# Designing an antibody Fv against a DUF2750 domain-containing protein from Ferrimonas

The Ferrimonas DUF2750 target: MINMNTVSDTVKRFVDATFEGRGFWGLTKGDEWVICDSAQFENADVLPLWSSESAAREHCVEEWEEYEVAMIPLEDFFEIWLNELNQDGVLIGCDWQLSLDGEEIDAMELAKLYQA

The starting Fv, numbered sequentially along each chain: VH: DVQLQESGPSLVKPSQTLSLTCSVTGDSISSGYWSWIRKFPGNRLEYMGYVNEDDDTYYNPSLKSRISITRDTSKNQYYLDLNSVTTEDTATYYCANLLYGYWGQGTLVTVSA VL: DIVLTQSPATLSVTPGNSVSLSCRASQSVRISVHWYQQKSHESPRLLIKFAKYLLSGIPSRFSGSGSGTDFTLSINSVETEDFGMYFCQQYYDVHRTFGGGTKLEIK

Structure prediction before any mutation:
Amino acid sequence: MINMNTVSDTVKRFVDATFEGRGFWGLTKGDEWVICDSAQFENADVLPLWSSESAAREHCVEEWEEYEVAMIPLEDFFEIWLNELNQDGVLIGCDWQLSLDGEEIDAMELAKLYQA
Amino acid sequence: DVQLQESGPSLVKPSQTLSLTCSVTGDSISSGYWSWIRKFPGNRLEYMGYVNEDDDTYYNPSLKSRISITRDTSKNQYYLDLNSVTTEDTATYYCANLLYGYWGQGTLVTVSA
Amino acid sequence: DIVLTQSPATLSVTPGNSVSLSCRASQSVRISVHWYQQKSHESPRLLIKFAKYLLSGIPSRFSGSGSGTDFTLSINSVETEDFGMYFCQQYYDVHRTFGGGTKLEIK
């Protein structure tokens, strides 16, 4: 059982905002989503996601300048994305700042926070 | 443990403003989405709206011209103001955080001349 | 507004028997239906999120199913503490709406 009191403030705010906003915002180019290397685990990938369109759009600069902001509806996250992310061991980056340092969380662990 | 408690008048006259307070303990309202819901006689539930950590609000369109939801983080309280009430506003009012399933016990407000 | 229609309005059951409660949405809400129980003089109690995810602490005799427009809450072997009102709610739209409720009462 996940206790919200043990989750960082950043992850808690991310969960609250994406629940109320009914989705996540990420960066895409064609069919490709931005994927980064994990800061915590060697050979692990992170899907950075933001809780607002404007926060995600701030990252469409420099090497990501040609990327577009796209929404993953919350229902799509649970019905489609979760199983793939879990099988591939892809972590979720939660509302990263432009420095690209920030919270990473396992996709299944993130999903449990919405069910808490 | 998180607890929410509604307080305010139980009787309000038509055309006046209904003002309620939700006192929150066990969690801080400085983050999250804090809602008001009401239950009419006959068990119909109506979502009224929320206020969040940026003081952004959402209001039910049917109430938008009459409703205000605000907060005071120093008191860990948030508030409902519903203007120009009529007898149709008689209901049990709940404060809630819907993501976590936190609900207050509810307070019955009767609008009567 | 997305209208949620619950049926039946009242369901009488003998403890030990199983029941199913229906919630139908006026348009697709995908999986975004949550279920609440409310007993007399109590606050609503959240049972199920996203059609089928049972909250911690809720007895396993409760289950949910459905997607799109048709949703079901099932109670296997009803116990005396299960009597009360049951509401569905959609979270698909920012304007949340609730069903009219089903009263579960002892036969």

Every structure and every change in binding described here came from computation, not from experiment.

## Step 1: VL positions 31, 91 and 92

We began with three substitutions in VL: Ile31 to Arg, Tyr91 to Val and Tyr92 to Gln. Ile31 lay against the target's Glu75 and Glu79, and Tyr91 against its Phe19. Tyr92 touched target Glu75 and hydrogen-bonded through its backbone to Arg22.

The trio was predicted to weaken binding severely. No reliable complex emerged, so we could neither read new contacts nor blame one substitution.

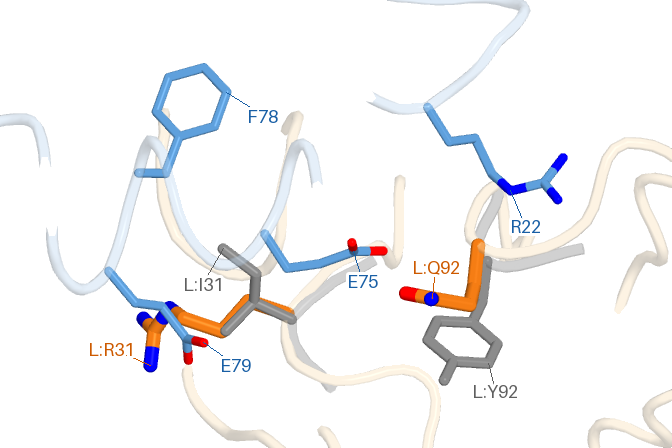
VL Ile31 to Arg and Tyr92 to Gln, overlaid on the earlier pose, with old side chains gray, new ones orange and target Arg22, Glu75, Phe78 and Glu79 blue. These views use one predicted model apiece and draw its polar contacts as dashes; the text follows the consensus of the predictions, so the two can differ.

## Step 2: VL position 55

Next came VL Leu55 to Gln, in CDR-L2, where the leucine only grazed the target's Gln115.

This ranked far worse, and the Fv's placement became uncertain. So marginal a contact did not explain so large a drop.

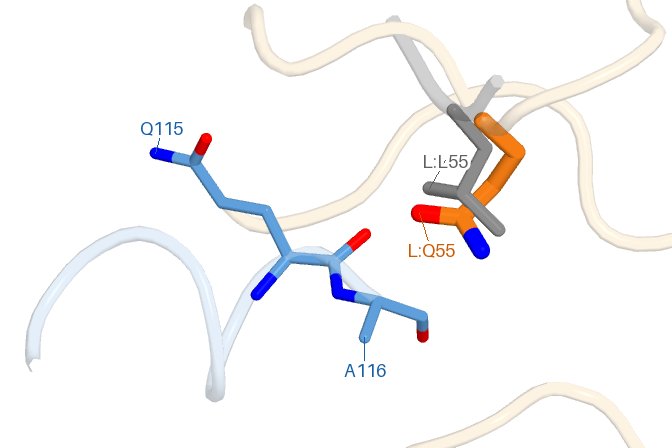
VL Leu55 to Gln, overlaid on the earlier pose beside target Gln115 and Ala116.

## Step 3: VL position 31

VL Ile31 to Val trimmed one carbon from the CDR-L1 side chain resting on target Glu75 and Glu79.

Predicted binding weakened sharply, with no dependable pose. Perhaps valine was too short to cover that helix. The starting sequence remained our working design.

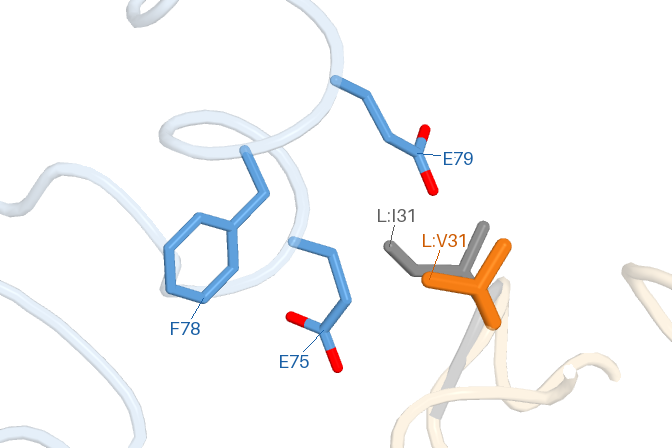
VL Ile31 to Val, with target Glu75, Phe78 and Glu79.

## Step 4: VL position 91

In CDR-L3, VL Tyr91 to Asp put a small acid in place of a ring that leaned on the target's Phe19.

The variant ranked better and became the working design. Asp91 formed a salt bridge and a backbone hydrogen bond with target Arg22, while VH Ser31 gained contact with target Arg13. Pairing the arginine's charge was probably worth more than the lost aromatic packing.

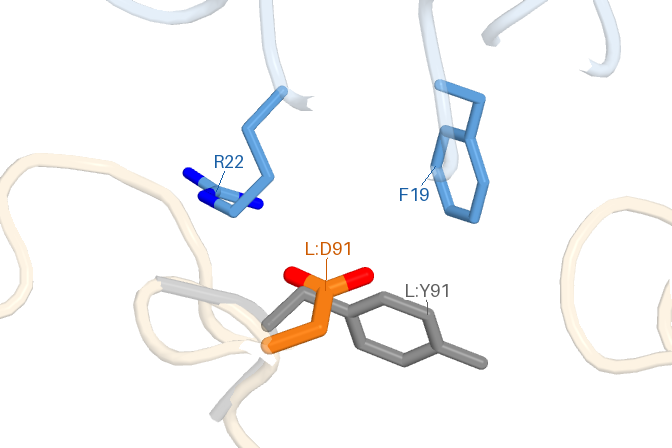
VL Tyr91 to Asp, with target Phe19 and Arg22.

## Step 5: VL position 92

One residue along, VL Tyr92 to Trp enlarged the ring that sat against the target's Glu75.

The ranking fell steeply, and no trustworthy arrangement was found. The bulkier indole may not have fitted, though we had no contacts to confirm that.

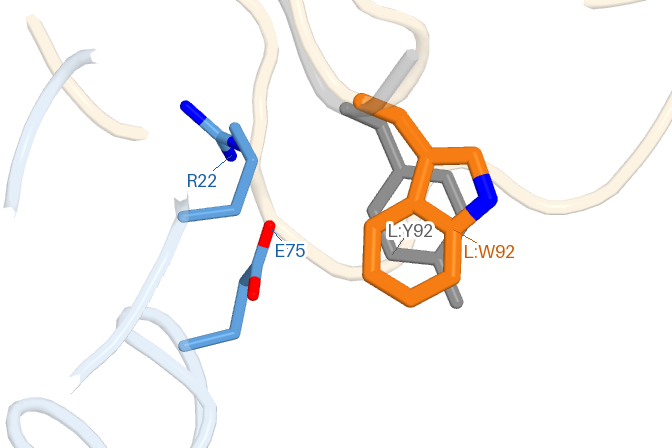
VL Tyr92 to Trp, with target Arg22 and Glu75.

## Step 6: VL position 30

VL Arg30 to Lys exchanged one base for another in CDR-L1. The arginine rested on target Glu75 and made salt bridges with Asp76 and Glu79.

Predicted binding hardly moved, and we kept arginine. Lysine held on to Glu75 and Asp76 but lost Glu79, and VH Ser31 let go of target Arg13. One salt bridge apparently sufficed on this acidic patch.

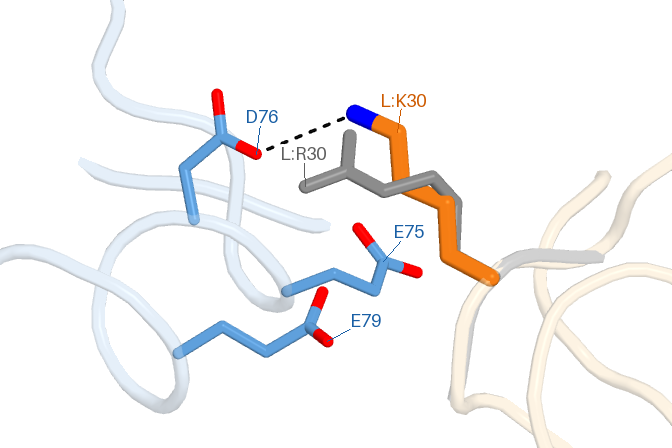
VL Arg30 to Lys, with target Glu75, Asp76 and Glu79.

## Step 7: VL position 96

With VL Arg96 to Ile, a hydrophobic side chain replaced the CDR-L3 residue that formed a salt bridge with target Glu20.

This was predicted to weaken binding greatly, and the complex could not be modelled with confidence. Isoleucine offered the glutamate neither charge nor hydrogen bonds, which was the likely cost.

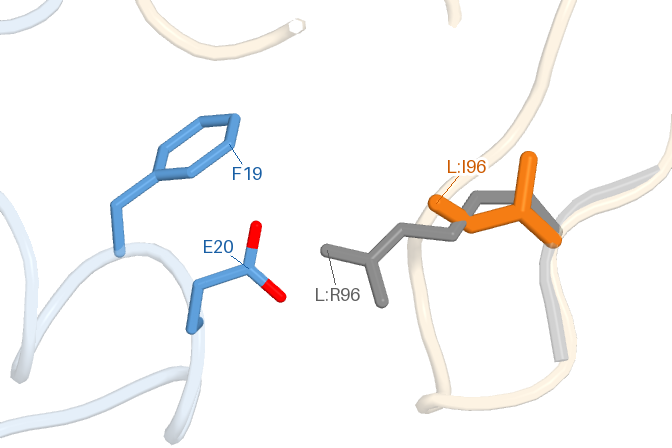
VL Arg96 to Ile, overlaid on the earlier pose beside target Phe19 and Glu20.

## Step 8: VL position 55

We now tried VL Leu55 to Gln in the design carrying VL Asp91. Here the leucine lay against the target's last residue, Ala116.

It ranked far better, and we carried it forward. Gln55 hydrogen-bonded to the backbone of target Gln115. VL Lys49 gained a bond to the target's Ala116 backbone and VL Phe50 reached target Gln115, although VH Leu99 lost target Val15.

An amide suits the exposed backbone at a chain's end. Yet this same substitution had ranked far worse in step 2, with tyrosine at VL 91. Perhaps Asp91 had settled the Fv into a position where glutamine could find its partner.

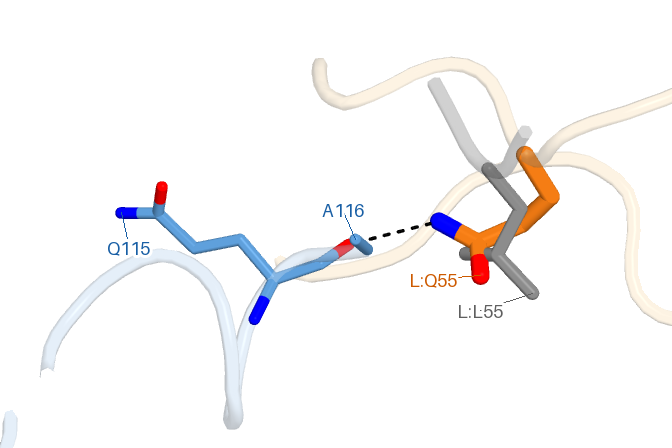
VL Leu55 to Gln, with target Gln115 and Ala116.

## Step 9: VL position 96

VL Arg96 to Asp reversed the charge on the salt-bridge partner of the target's Glu20.

The result ranked far worse and gave no convincing pose. Two neighbouring acids would be expected to repel, but neutral isoleucine had also fared badly, so losing the arginine was the simpler explanation.

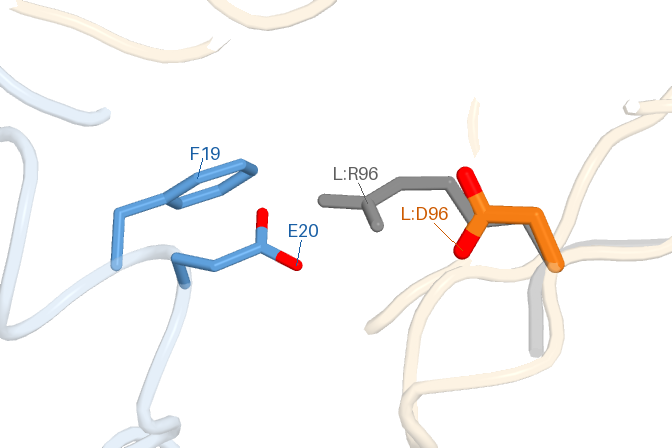
VL Arg96 to Asp, overlaid on the earlier pose beside target Phe19 and Glu20.

## Step 10: VH positions 26 and 100, VL position 95

Three substitutions arrived together: VH Gly26 to Ser, VH Tyr100 to Arg and VL His95 to Pro. Only Tyr100, in CDR-H3, had steady target contacts, touching Met4 and hydrogen-bonding to Asp16.

The set was predicted to strengthen binding, and all three entered the working design. Arg100 kept Met4 and formed a salt bridge with Asp16. Ser26 and Pro95 stayed clear of the target, and VH Ser31 lost a hydrogen bond to target Lys12. The new charge pair was a plausible cause, but the other two could have reshaped their loops, and none was tested alone.

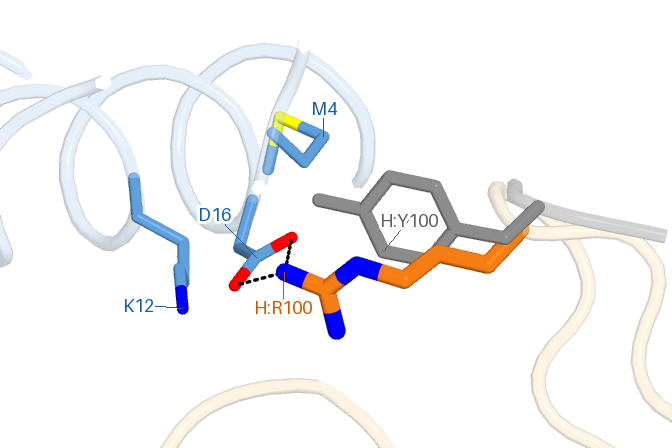
VH Tyr100 to Arg, with target Met4, Lys12 and Asp16.

## Step 11: VH position 33

VH Tyr33 to Phe removed the hydroxyl from a CDR-H1 ring lying across target Asp16, Ala17 and Glu20.

The ranking was essentially unchanged, so tyrosine stayed. Phenylalanine covered the same three residues, suggesting that the ring did the work on this helix.

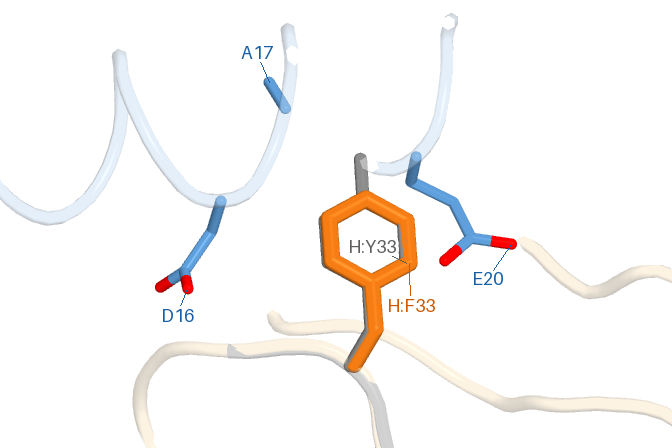
VH Tyr33 to Phe, with target Asp16, Ala17 and Glu20.

## Step 12: VL positions 32, 49 and 55

This step combined VL Ser32 to His, Lys49 to Met and Gln55 to Ile. Ser32 hydrogen-bonded to target Arg22 and Glu75. Lys49, a framework residue, touched target Gln115 and bonded to the backbones of Tyr114 and Ala116, while Gln55 bonded to the target's Gln115 backbone.

Together they were predicted to weaken binding substantially. His32 touched both of serine's partners but bonded only to Glu75. Met49 lay against target Phe19, and Ile55 scarcely reached Gln115. Nearby, VL Arg30 switched a salt bridge from target Glu79 to Glu75, and other contacts shifted too.

Neither methionine nor isoleucine could supply the side-chain hydrogen bonds that had held the target's tail. That probably mattered, although the three effects could not be separated.

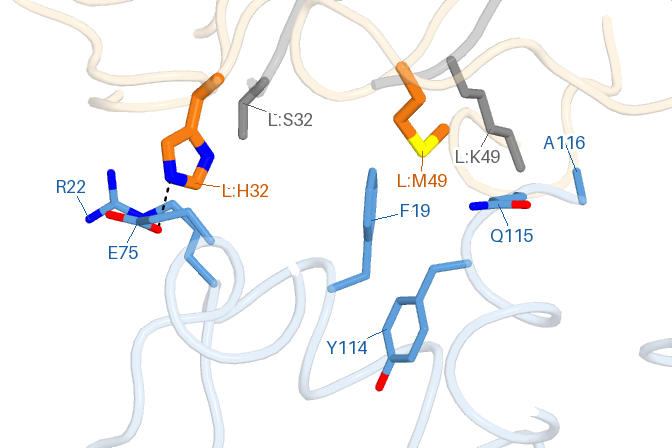
VL Lys49 to Met and Ser32 to His, with target Phe19, Arg22, Glu75, Tyr114, Gln115 and Ala116.

## Step 13: VL position 91

VL Asp91 to Tyr restored the original residue where aspartate had a salt bridge and a backbone hydrogen bond with target Arg22.

The reversion ranked far worse. Tyrosine returned to target Phe19 and hydrogen-bonded to Glu20, and VL Arg96 gained a bond to that glutamate's backbone. These additions apparently could not replace the hold on Arg22.

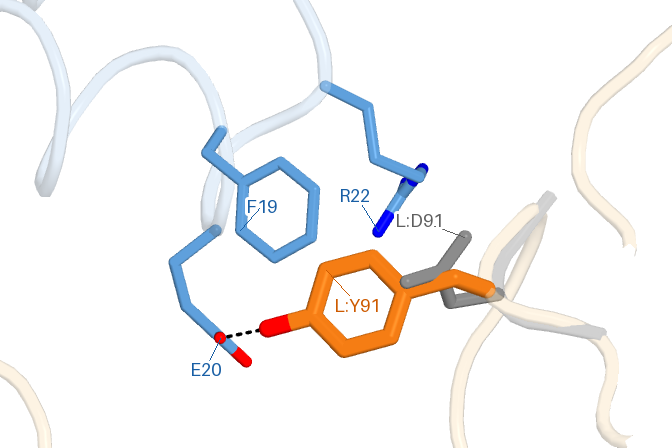
VL Asp91 to Tyr, with target Phe19, Glu20 and Arg22.

## Step 14: VH position 53

In CDR-H2, VH Glu53 to Asp shortened an acid that packed and formed a salt bridge with target Arg13, while sitting near the like charge of Asp16.

Predicted binding stayed about level, and glutamate was retained. Aspartate merely brushed Arg13. Either the salt bridge was worth little, or withdrawing from Asp16 offset its loss.

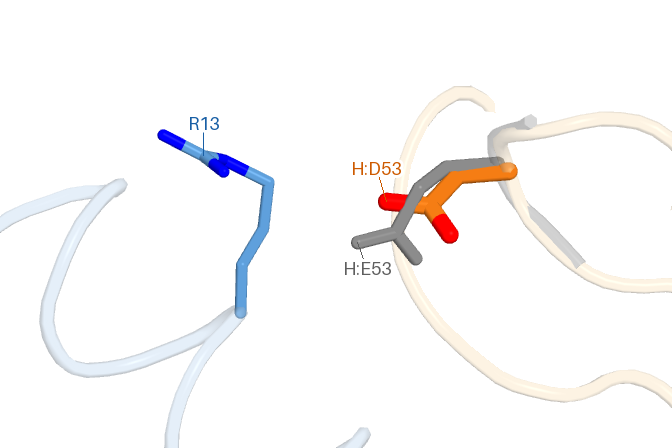
VH Glu53 to Asp, with target Arg13.

## Step 15: VH positions 30 and 53, VL position 30

We then combined VH Ser30 to Trp, VH Glu53 to Trp and VL Arg30 to His. Ser30 only skimmed target Arg13, Glu53 paired with it, and Arg30 bridged to target Asp76 and Glu79.

This variant ranked worse. Both tryptophans lay against Arg13, with Trp30 adding a backbone hydrogen bond and Trp53 also touching target Asp16. His30 kept only the contact with target Glu75, and VL Asp91 lost its backbone bond to target Arg22. The added packing seemed not to repay the lost salt bridges, but no single substitution could be blamed.

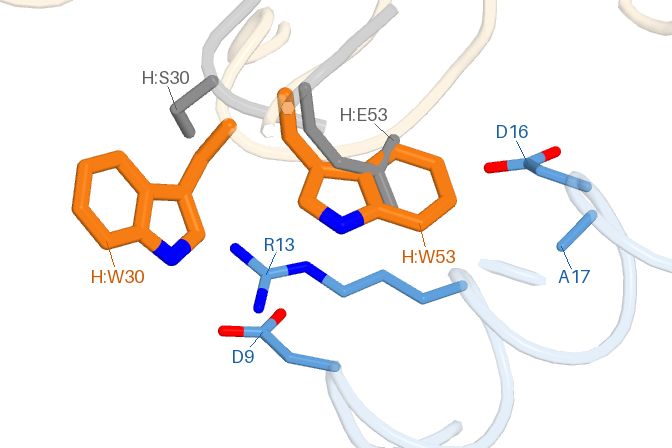
VH Glu53 to Trp and Ser30 to Trp, with target Asp9, Arg13, Asp16 and Ala17.

## Step 16: VL position 31

VL Ile31 to Phe placed a ring where isoleucine now touched target Glu75, Phe78 and Glu79.

The two ranked about equally, and isoleucine remained. Phenylalanine made the same contacts, while VL Phe50 lost target Phe78. The site seemed to accept extra bulk without rewarding it, whereas the smaller valine had done badly in the starting design.

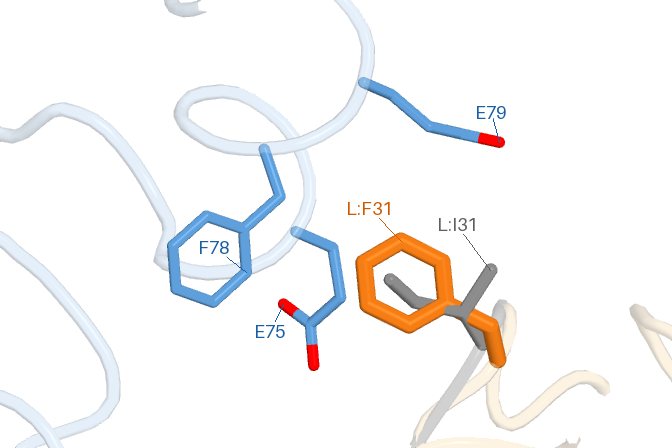
VL Ile31 to Phe, with target Glu75, Phe78 and Glu79.

## Step 17: VL position 53

VL Tyr53 to Ser shrank a CDR-L2 residue that both leaned on and hydrogen-bonded to the target's Gln115.

The substitution was predicted to weaken binding, and we left it behind. Serine touched Gln115 without bonding to it. VL Lys49 also lost its bond to the target's Ala116 backbone, though VH Leu99 gained target Tyr114. Tyrosine's reach probably helped steady the tail.

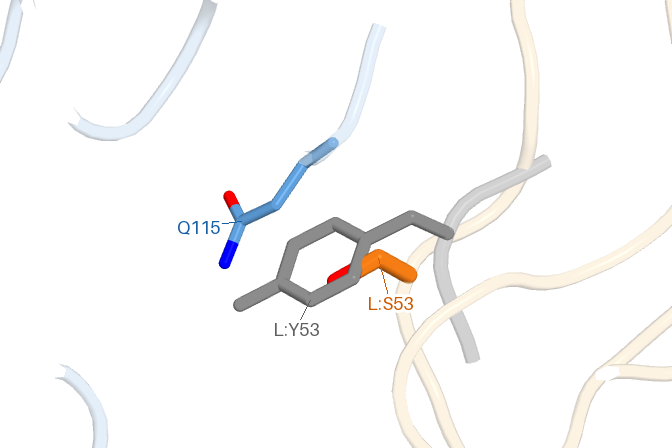
VL Tyr53 to Ser, with target Gln115.

## Step 18: VL position 91

VL Asp91 to His offered a polar ring in place of the acid paired with the target's Arg22.

It ranked worse than the working design. Histidine lay against target Phe19 and hydrogen-bonded to its backbone, and VL Arg96 bonded to the target's Glu20 backbone. As with tyrosine, both links to Arg22 disappeared, pointing to negative charge as what this position needed.

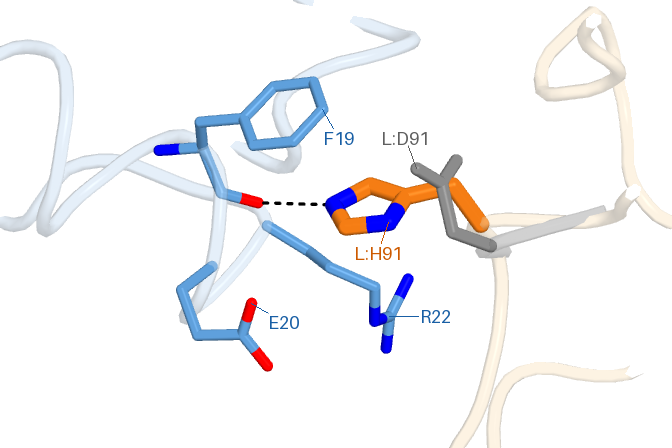
VL Asp91 to His, with target Phe19, Glu20 and Arg22.

## What the predictions favored

The best design was the one reached in step 10: VH: DVQLQESGPSLVKPSQTLSLTCSVTSDSISSGYWSWIRKFPGNRLEYMGYVNEDDDTYYNPSLKSRISITRDTSKNQYYLDLNSVTTEDTATYYCANLLRGYWGQGTLVTVSA VL: DIVLTQSPATLSVTPGNSVSLSCRASQSVRISVHWYQQKSHESPRLLIKFAKYLQSGIPSRFSGSGSGTDFTLSINSVETEDFGMYFCQQDYDVPRTFGGGTKLEIK

It carried VH Gly26 to Ser and Tyr100 to Arg, with VL Leu55 to Gln, Tyr91 to Asp and His95 to Pro. It ranked far better than the start, with a confidently modelled interface.

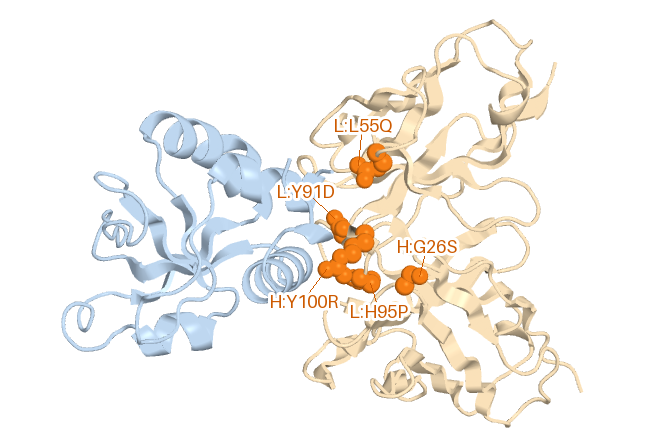
The whole final complex, with the target pale blue, the Fv pale orange and side chains that differ from the start as orange spheres.

Above all, the predictions favored matched charges: an acid at VL 91 for target Arg22, and arginine at VL 96 for target Glu20. Either arginine or lysine at VL 30 suited the target's acidic patch around Asp76. VH Arg100 complemented target Asp16, though its benefit was never isolated.

At the target's tail, from Tyr114 to Ala116, they favored long hydrogen-bonding side chains: VL Lys49, Tyr53 and Gln55, the last only alongside VL Asp91. For packing, either tyrosine or phenylalanine served at VH 33, and isoleucine or phenylalanine at VL 31. VH Leu99 and VL Phe50 covered target Phe19, but neither was varied.

The predictions argued against rings at VL 91, tryptophan at VL 92, serine at VL 53, removing VL Arg96 and, in the starting design, valine at VL 31. They also disfavored combinations that traded salt bridges or hydrogen bonds to the tail for hydrophobic bulk.